The target was a PTS EIIA type-2 domain-containing protein from Phycisphaerae.

Target sequence: MELTKLVEDGAVVASLNASERGPVVRELLESLAAAGRIDDSSVDPLHNAVMKRERKGSTGFGHGVAVPHAKSTMVDNIRIAVGLSPDGVEFNALDRQPVFVFFLLLSPEGEPELHLDAMETVFGRLSDDGFRRFLRQADSVEDIMTLISESDAASSG

Starting minibinder sequence: HSEYIIRVPGRAVKSLILLDQVGDTVLVRLRVRATRVEKRREGGENVLEIIVDEEVDNIREVGVVFKAKKRAFEEFVRALESGEEVLEIRASIR

Predicted complex (target, then binder):
């Protein structure tokens, strides 16, 4: 699964305006709606679904990254929004540090293997120290997309 | 995906997080302290071995994301909790 193509079909926010957990997730969802990847009317119910999952246990698993996510009938394919917060967001992360890099992931209901593959791709890339460090230093959509494209090339070999 | 036996010293494990489950397949993130991670072949099996050499000053944290059978994951957790010196799990890795 190529992360570049998933993000090209999604949205990228080079500098998030929101500074709190709920608003960050909303801003990411709104970026998908603005890009035409989800309906405007889906933002509120998807926000609720993502926050419901997040309340079961933070997806900020450490090292300044988080993957807020939900399965929903409101999407017909994987949708990813990438967002950077230069100042960091208190995201209740497991290492008690702020989160600076967000990969929001929406998966269609009834396609569990697709969901699992997308999750594996995102978490696999975010497990690389170099990828995380370079993303935190990025300051434009072009920089973010270049880093993601390079990570696909390195992953394939 | 390639099938591996992941081998890790119990003392090296920093965290073990269940990311998701679909049927009897789990997606897991294992964070470890490691000097190096080696891929090799042993007796017809692919092995991903986490090596900790505490006499060198280059131990770092490494994240491994893998798919496994739920039963294998439960056995791995039990072994970790019982303090076993070396842990193994059969896993599918991208």
């Amino acid at each position: 699964m190529e992360l570049t193509k998933l993000v090209e079909d999604g949205a990228v926010v080079a500098s998030l305006n929101a500074s709190e957990r709920g608003p960050v997730v909303r801003e990411l969802l709104e970026s998908l709606a603005a890009a035409g990847r989800i309906d405007d009317s889906s933002v509120d119910p998807l926000h609720n679904a993502v926050m419901k999952r997040e309340r079961k246990g933070s997806t900020g698993f450490g090292h300044g990254v988080a993957v807020p996510h939900a399965k929903s009938t409101m999407v017909d394919n994987i949708r990813i929004a990438v967002g950077l917060s230069p100042d960091g967001v208190e995201f209740n992360a497991l290492d008690r540090q702020p989160v600076f890099v967000f990969f929001l992931l929406l998966s269609p209901e009834g396609e569990p293997e697709l969901h699992l593959d997308a999750m594996e791709t995102v978490f696999g890339r975010l497990s690389d120290d170099g990828f995380r460090r370079f993303l935190r230093q990025a300051d434009s959509v072009e920089d973010i997309m270049t880093l993601i494209s390079e990570s696909d090339a390195a992953s394939s070999g | 995906h390639s099938e591996y036996i992941i081998r890790v010293p119990g003392r090296a494990v920093k965290s073990l997080i269940l990311l998701d489950q679909v049927g009897d397949t789990v997606l897991v993130r294992l964070r470890v302290r490691a000097t190096r991670v080696e891929k090799r072949r042993e007796g017809g099996e692919n092995v991903l071995e986490i090596i900790v050499d505490e006499e060198v000053d280059n131990i770092r944290e490494v994240g491994v994301v893998f798919k496994a059978k739920k039963r294998a994951f439960e056995e791995f957790v039990r072994a970790l909790e019982s303090g076993e010196e070396v842990l193994e799990i059969r896993a599918s890795i991208r």

All structures and binding changes described here were predicted by computation, and none was measured.

The first candidate carried L19K and R94S, and it was predicted to impair binding relative to the starting design, which remained the reference. L19K put a charge in place of a hydrophobic side chain on the binder's strand 2, while R94S removed one at the chain's end. Neither design could be placed reliably on the target, so contacts offered no explanation.

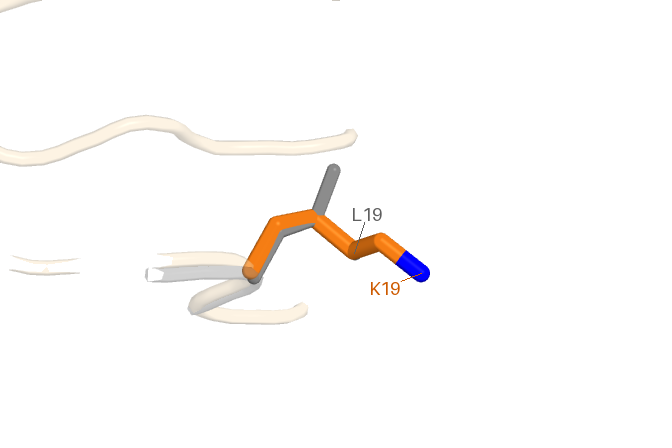
The L19K site with the old binder laid onto the new pose, the old side chain in gray and the new in orange; target residues, blue in close-ups, were too distant to draw. In every panel, a dashed line is a polar contact in that particular model; some don't hold up in repeat predictions, and the text doesn't count them.

D20Y, also on strand 2, had a negative predicted effect. It exchanged a small acid for a bulky aromatic ring, but with the binder's position still uncertain, the cause was unclear.

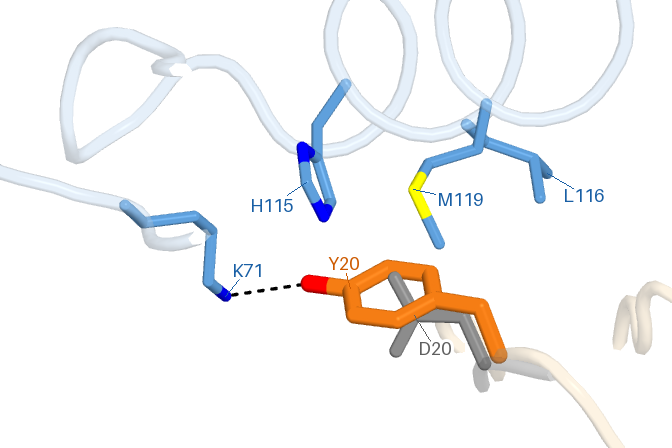
D20Y with target residues Lys71, His115, Leu116 and Met119.

Pairing D20Y with V65I was predicted to impair binding as well. Slightly enlarging a hydrophobic side chain on strand 5 did not give this candidate a dependable pose, and the starting design stayed the reference.

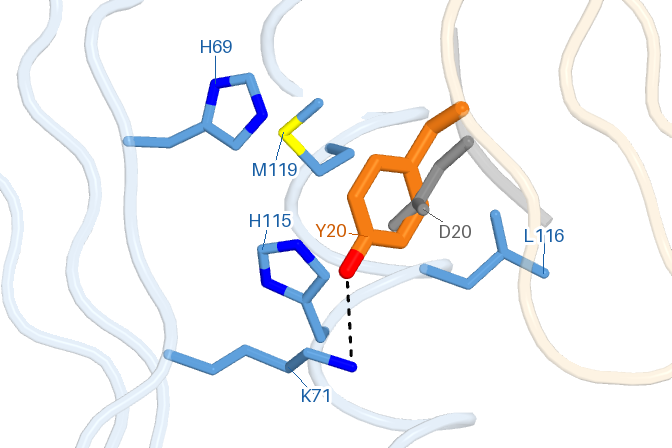
D20Y in the candidate that also carried V65I, with target His69, Lys71, His115, Leu116 and Met119.

For R94I alone, the predicted effect was negative. The binder's terminal arginine had now been replaced by both a polar and a hydrophobic residue without benefit. That hinted at a use for its charge, although no trustworthy structure supported the idea at this stage.

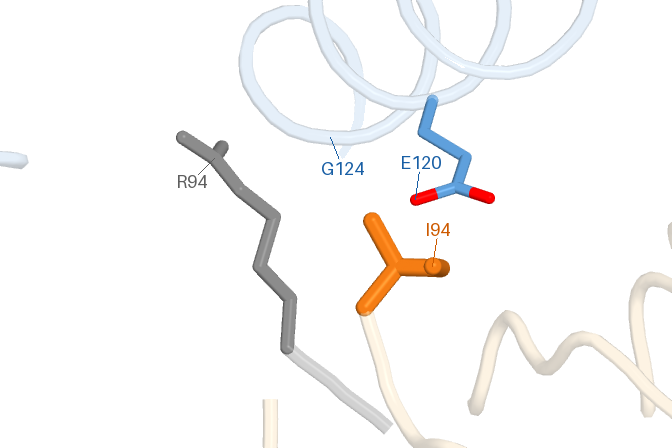
R94I with target Glu120 and Gly124, the old binder laid onto the new pose.

G63L, on strand 5, was predicted to improve binding greatly. The binder now took a well-defined position, with its Leu63 resting against the target's His63 and Ser127. Glycine has no side chain to pack and tends to destabilize strands, so leucine may have both filled a gap and steadied the sheet. Because it was the only mutation, the gain could be assigned to it, and this candidate became the reference.

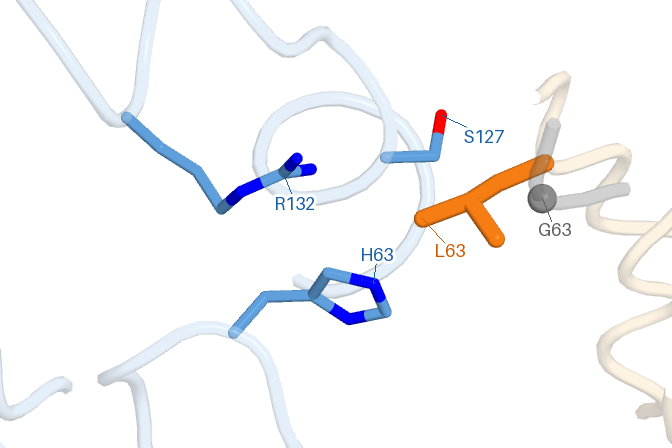
G63L with target His63, Ser127 and Arg132.

Adding I17L and R94I to that reference had a strongly negative predicted effect. Binder Ile17 had lain against target Phe61 and Leu94, and binder Arg94 against target Glu120; after the mutations, no reliable pose remained. Isoleucine could not complement the glutamate's charge, and leucine generally suits a strand less well than isoleucine, so either change could have contributed.

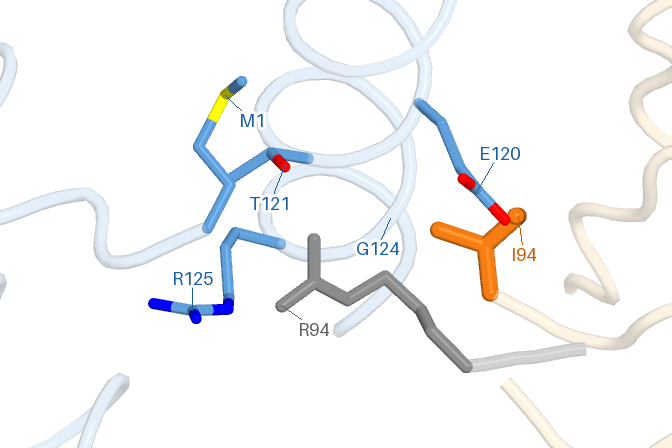
R94I with target Met1, Glu120, Thr121, Gly124 and Arg125, the candidate laid onto the earlier design's pose.

A candidate with V65N and R94Q was predicted to impair binding severely. Binder Val65 had sat against Phe123 and Gly124 on a target helix. In the altered pose, Asn65 only grazed target Glu113 and Leu116, while binder Gln94 kept no consistent contact. A polar amide was probably a poor match for the nonpolar patch that valine had covered, though the simultaneous loss of arginine prevented a clean attribution.

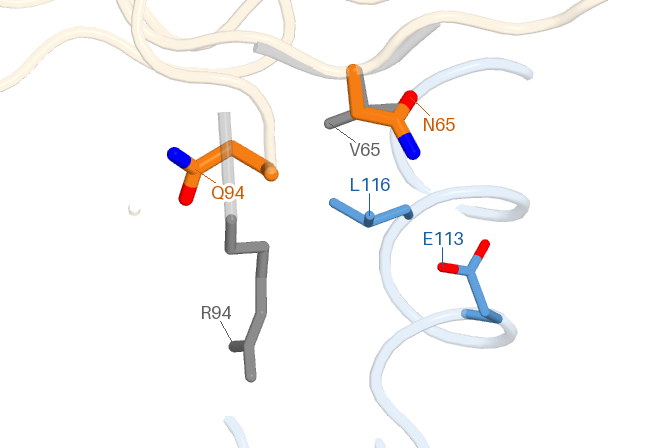
R94Q and V65N with target Glu113 and Leu116, the old binder laid onto the new pose.

Together, E61Q and V65M had a negative predicted effect. Binder Glu61 had formed a hydrogen bond to target His63, which Gln61 did not maintain. Binder Met65 still met target Phe123 but touched Glu120 instead of Gly124. Packing was also lost between binder Leu63 and target His63, and between binder Lys67 and target Glu120, suggesting that the pair disturbed the fit along strand 5.

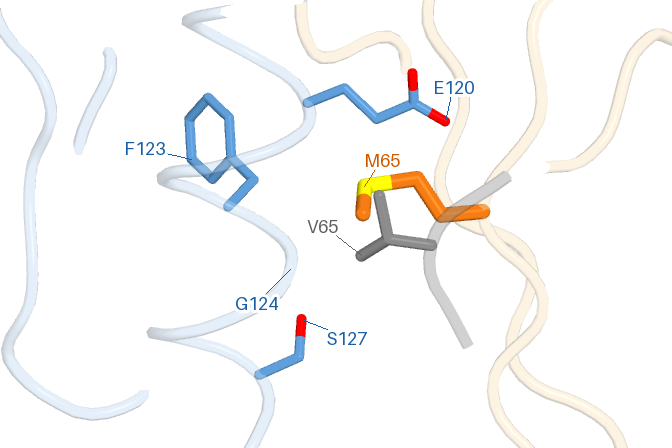
V65M with target Glu120, Phe123, Gly124 and Ser127.

The combination of E61D and F73Y was predicted to improve binding, and both mutations entered the reference. The binder's shorter Asp61 kept the hydrogen bond to target His63 and also packed against it. Position 73, in the binder's helix, made no lasting target contact with either ring. Elsewhere, binder Asp20 traded target His115 and Met119 for Leu116, binder Val22 gained target Glu113, and binder Thr25 left target Leu116. A closer fit at the histidine was a plausible cause, but an indirect contribution from Tyr73 could not be excluded.

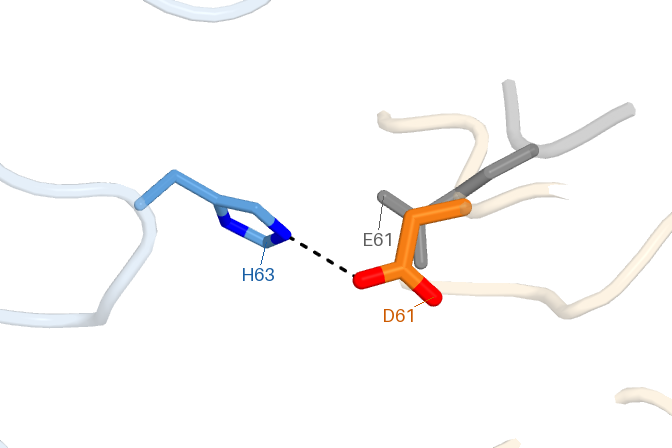
E61D with target His63.

With V65S and K67N, the predicted effect was strongly negative. Binder Lys67 had lain across target Leu116 and Glu120 while forming salt bridges to Asp117 and Glu120. The short, neutral Asn67 kept none of this, and in a changed pose binder Ser65 merely brushed target Leu116. The pair removed both hydrophobic cover and charge pairing from the target helix, which probably explained the size of the loss.

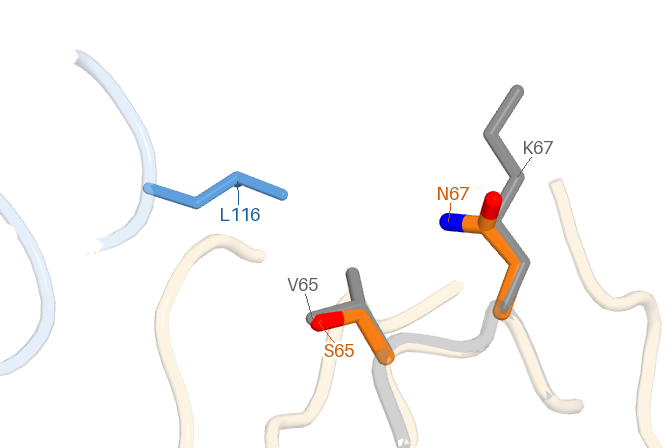
K67N and V65S with target Leu116, the old binder laid onto the new pose.

Next came S2R with R31E, whose predicted effect was positive, making this candidate the reference. Binder position 2, on strand 1, had no stable target contact before or after. On strand 3, Arg31 had scarcely reached target His63, whereas Glu31 formed a hydrogen bond to it and binder Asp61 gave up its own. A carboxylate can accept a hydrogen bond from histidine, and position 31 may have offered better geometry, although neither mutation was tested alone.

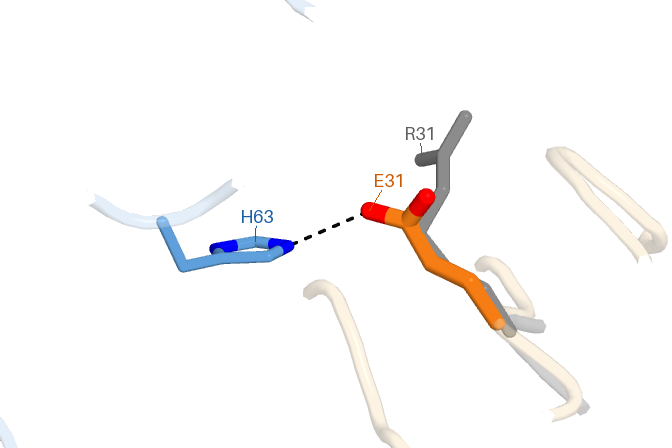
R31E with target His63.

H1Y, at the binder's amino terminus, was predicted to impair binding. Histidine and tyrosine both hydrogen-bonded to target Glu120 and packed against it, so the contacts did not account for the difference.

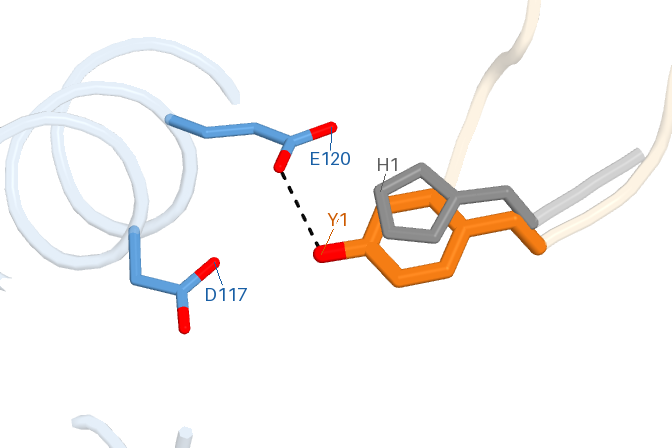
H1Y with target Asp117 and Glu120.

The mutations I17N and R29L left predicted binding about the same and were not carried forward. Binder Asn17 lost isoleucine's contact with target Phe61 and only skimmed target Leu94. Binder Leu29 still packed against Phe61 but could not make arginine's hydrogen bond to its backbone. That target ring also lost binder Leu19 and gained binder Leu63 as a neighbor, so rearranged hydrophobic packing may have offset the losses.

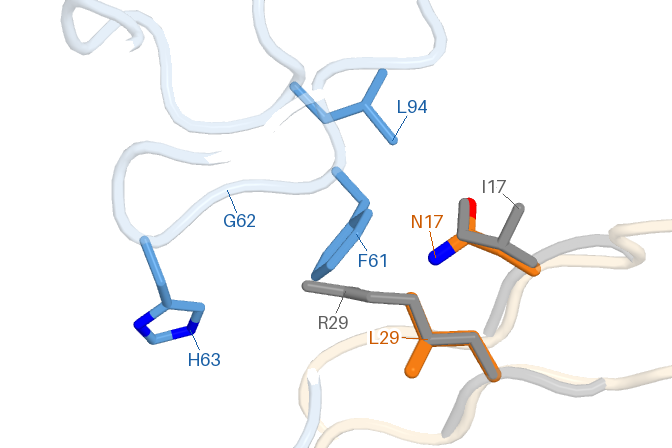
R29L and I17N with target Phe61, Gly62, His63 and Leu94.

Combining D20Y with L63I had an essentially neutral predicted effect, and the reference stood. Binder Tyr20 retained the contact with target Leu116, added His115 and hydrogen-bonded to target Lys71. Meanwhile, binder Ile63 kept target Ser127 but lost His63, and binder Lys67 lost its salt bridge to target Asp117. Gains and losses may have cancelled, but D20Y had been unfavorable in the starting design, so its extra contacts were no proof of benefit.

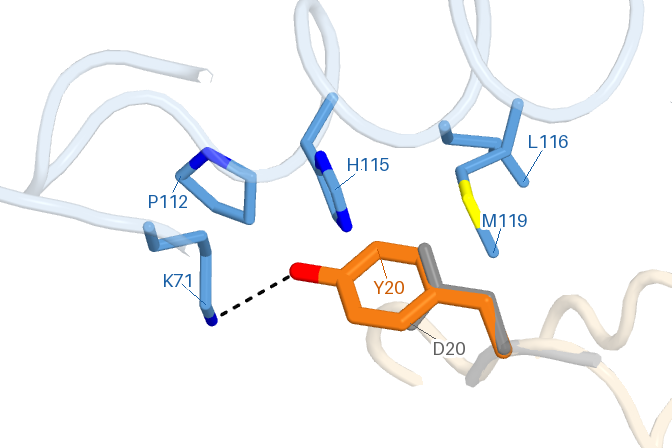
D20Y with target Lys71, Pro112, His115, Leu116 and Met119.

R29E with L63F was predicted to impair binding greatly. Binder Glu29 lost both the packing and the backbone hydrogen bond to target Phe61, making only glancing contact with target Ser127. Binder Phe63 kept leucine's partners, but binder Asp61 came away from target His63. New contacts from binder Asp20 to target His115 and binder Thr25 to target Leu116 did not compensate. An acid beside the target's Phe61 loop was a likely problem, though the larger ring at binder position 63 could also have strained the fit.

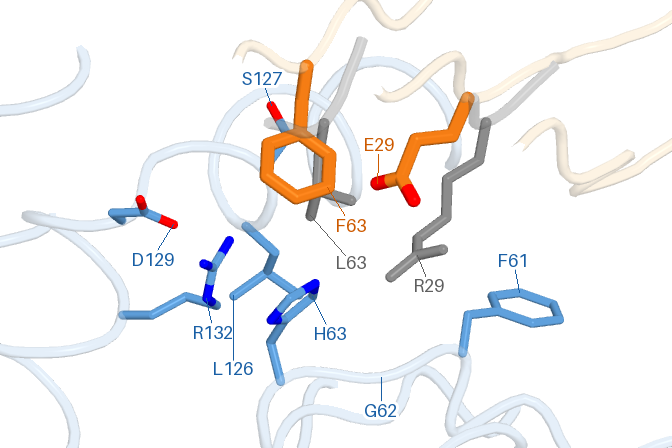
L63F and R29E with target residues including Phe61, His63, Ser127 and Arg132.

The best design overall was therefore the one reached with S2R and R31E, which also carried G63L, E61D and F73Y. It was predicted to bind far better than the start, with a confidently modelled interface.

Final sequence: HREYIIRVPGRAVKSLILLDQVGDTVLVRLEVRATRVEKRREGGENVLEIIVDEEVDNIRDVLVVFKAKKRAYEEFVRALESGEEVLEIRASIR

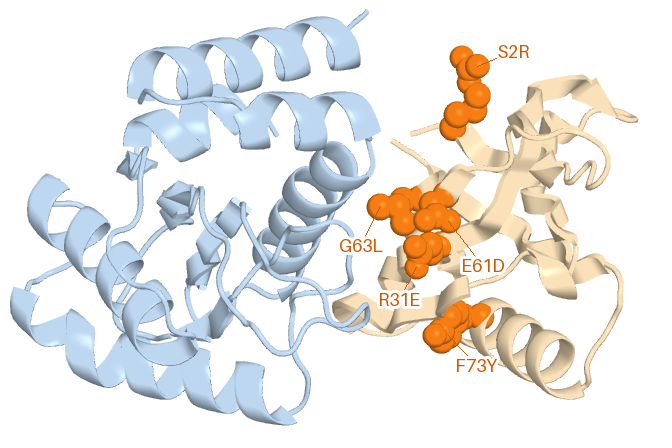
The whole final complex, with the target in pale blue, the binder in pale orange and side chains that differ from the start as orange spheres.

The predictions favored a binder that laid a hydrophobic sheet face over the target's helical surface and neighboring Phe61 loop. The clearest evidence was for leucine at binder position 63, against target His63 and Ser127. Beside it, the compact Val65 covered target Phe123 and Gly124. Binder Ile17 and Leu19 met target Phe61, while binder Val22 and Leu27, which were never varied, gathered around target Leu116.

Around that face, the favored side chains matched the target's polar groups. Binder Lys67 paired with target Asp117 and Glu120, and binder Arg94 and His1 also engaged Glu120. Acids at binder positions 31 and 61 flanked target His63, and binder position 29 appeared to need a side chain able to pack against target Phe61, as arginine and leucine did. The predictions argued against glycine at binder position 63, tyrosine at 1 and replacing Arg94. With less certainty, because those mutations came in pairs, they also disfavored polar residues at 65, losing Lys67, and combining an acid at 29 with an aromatic ring at 63.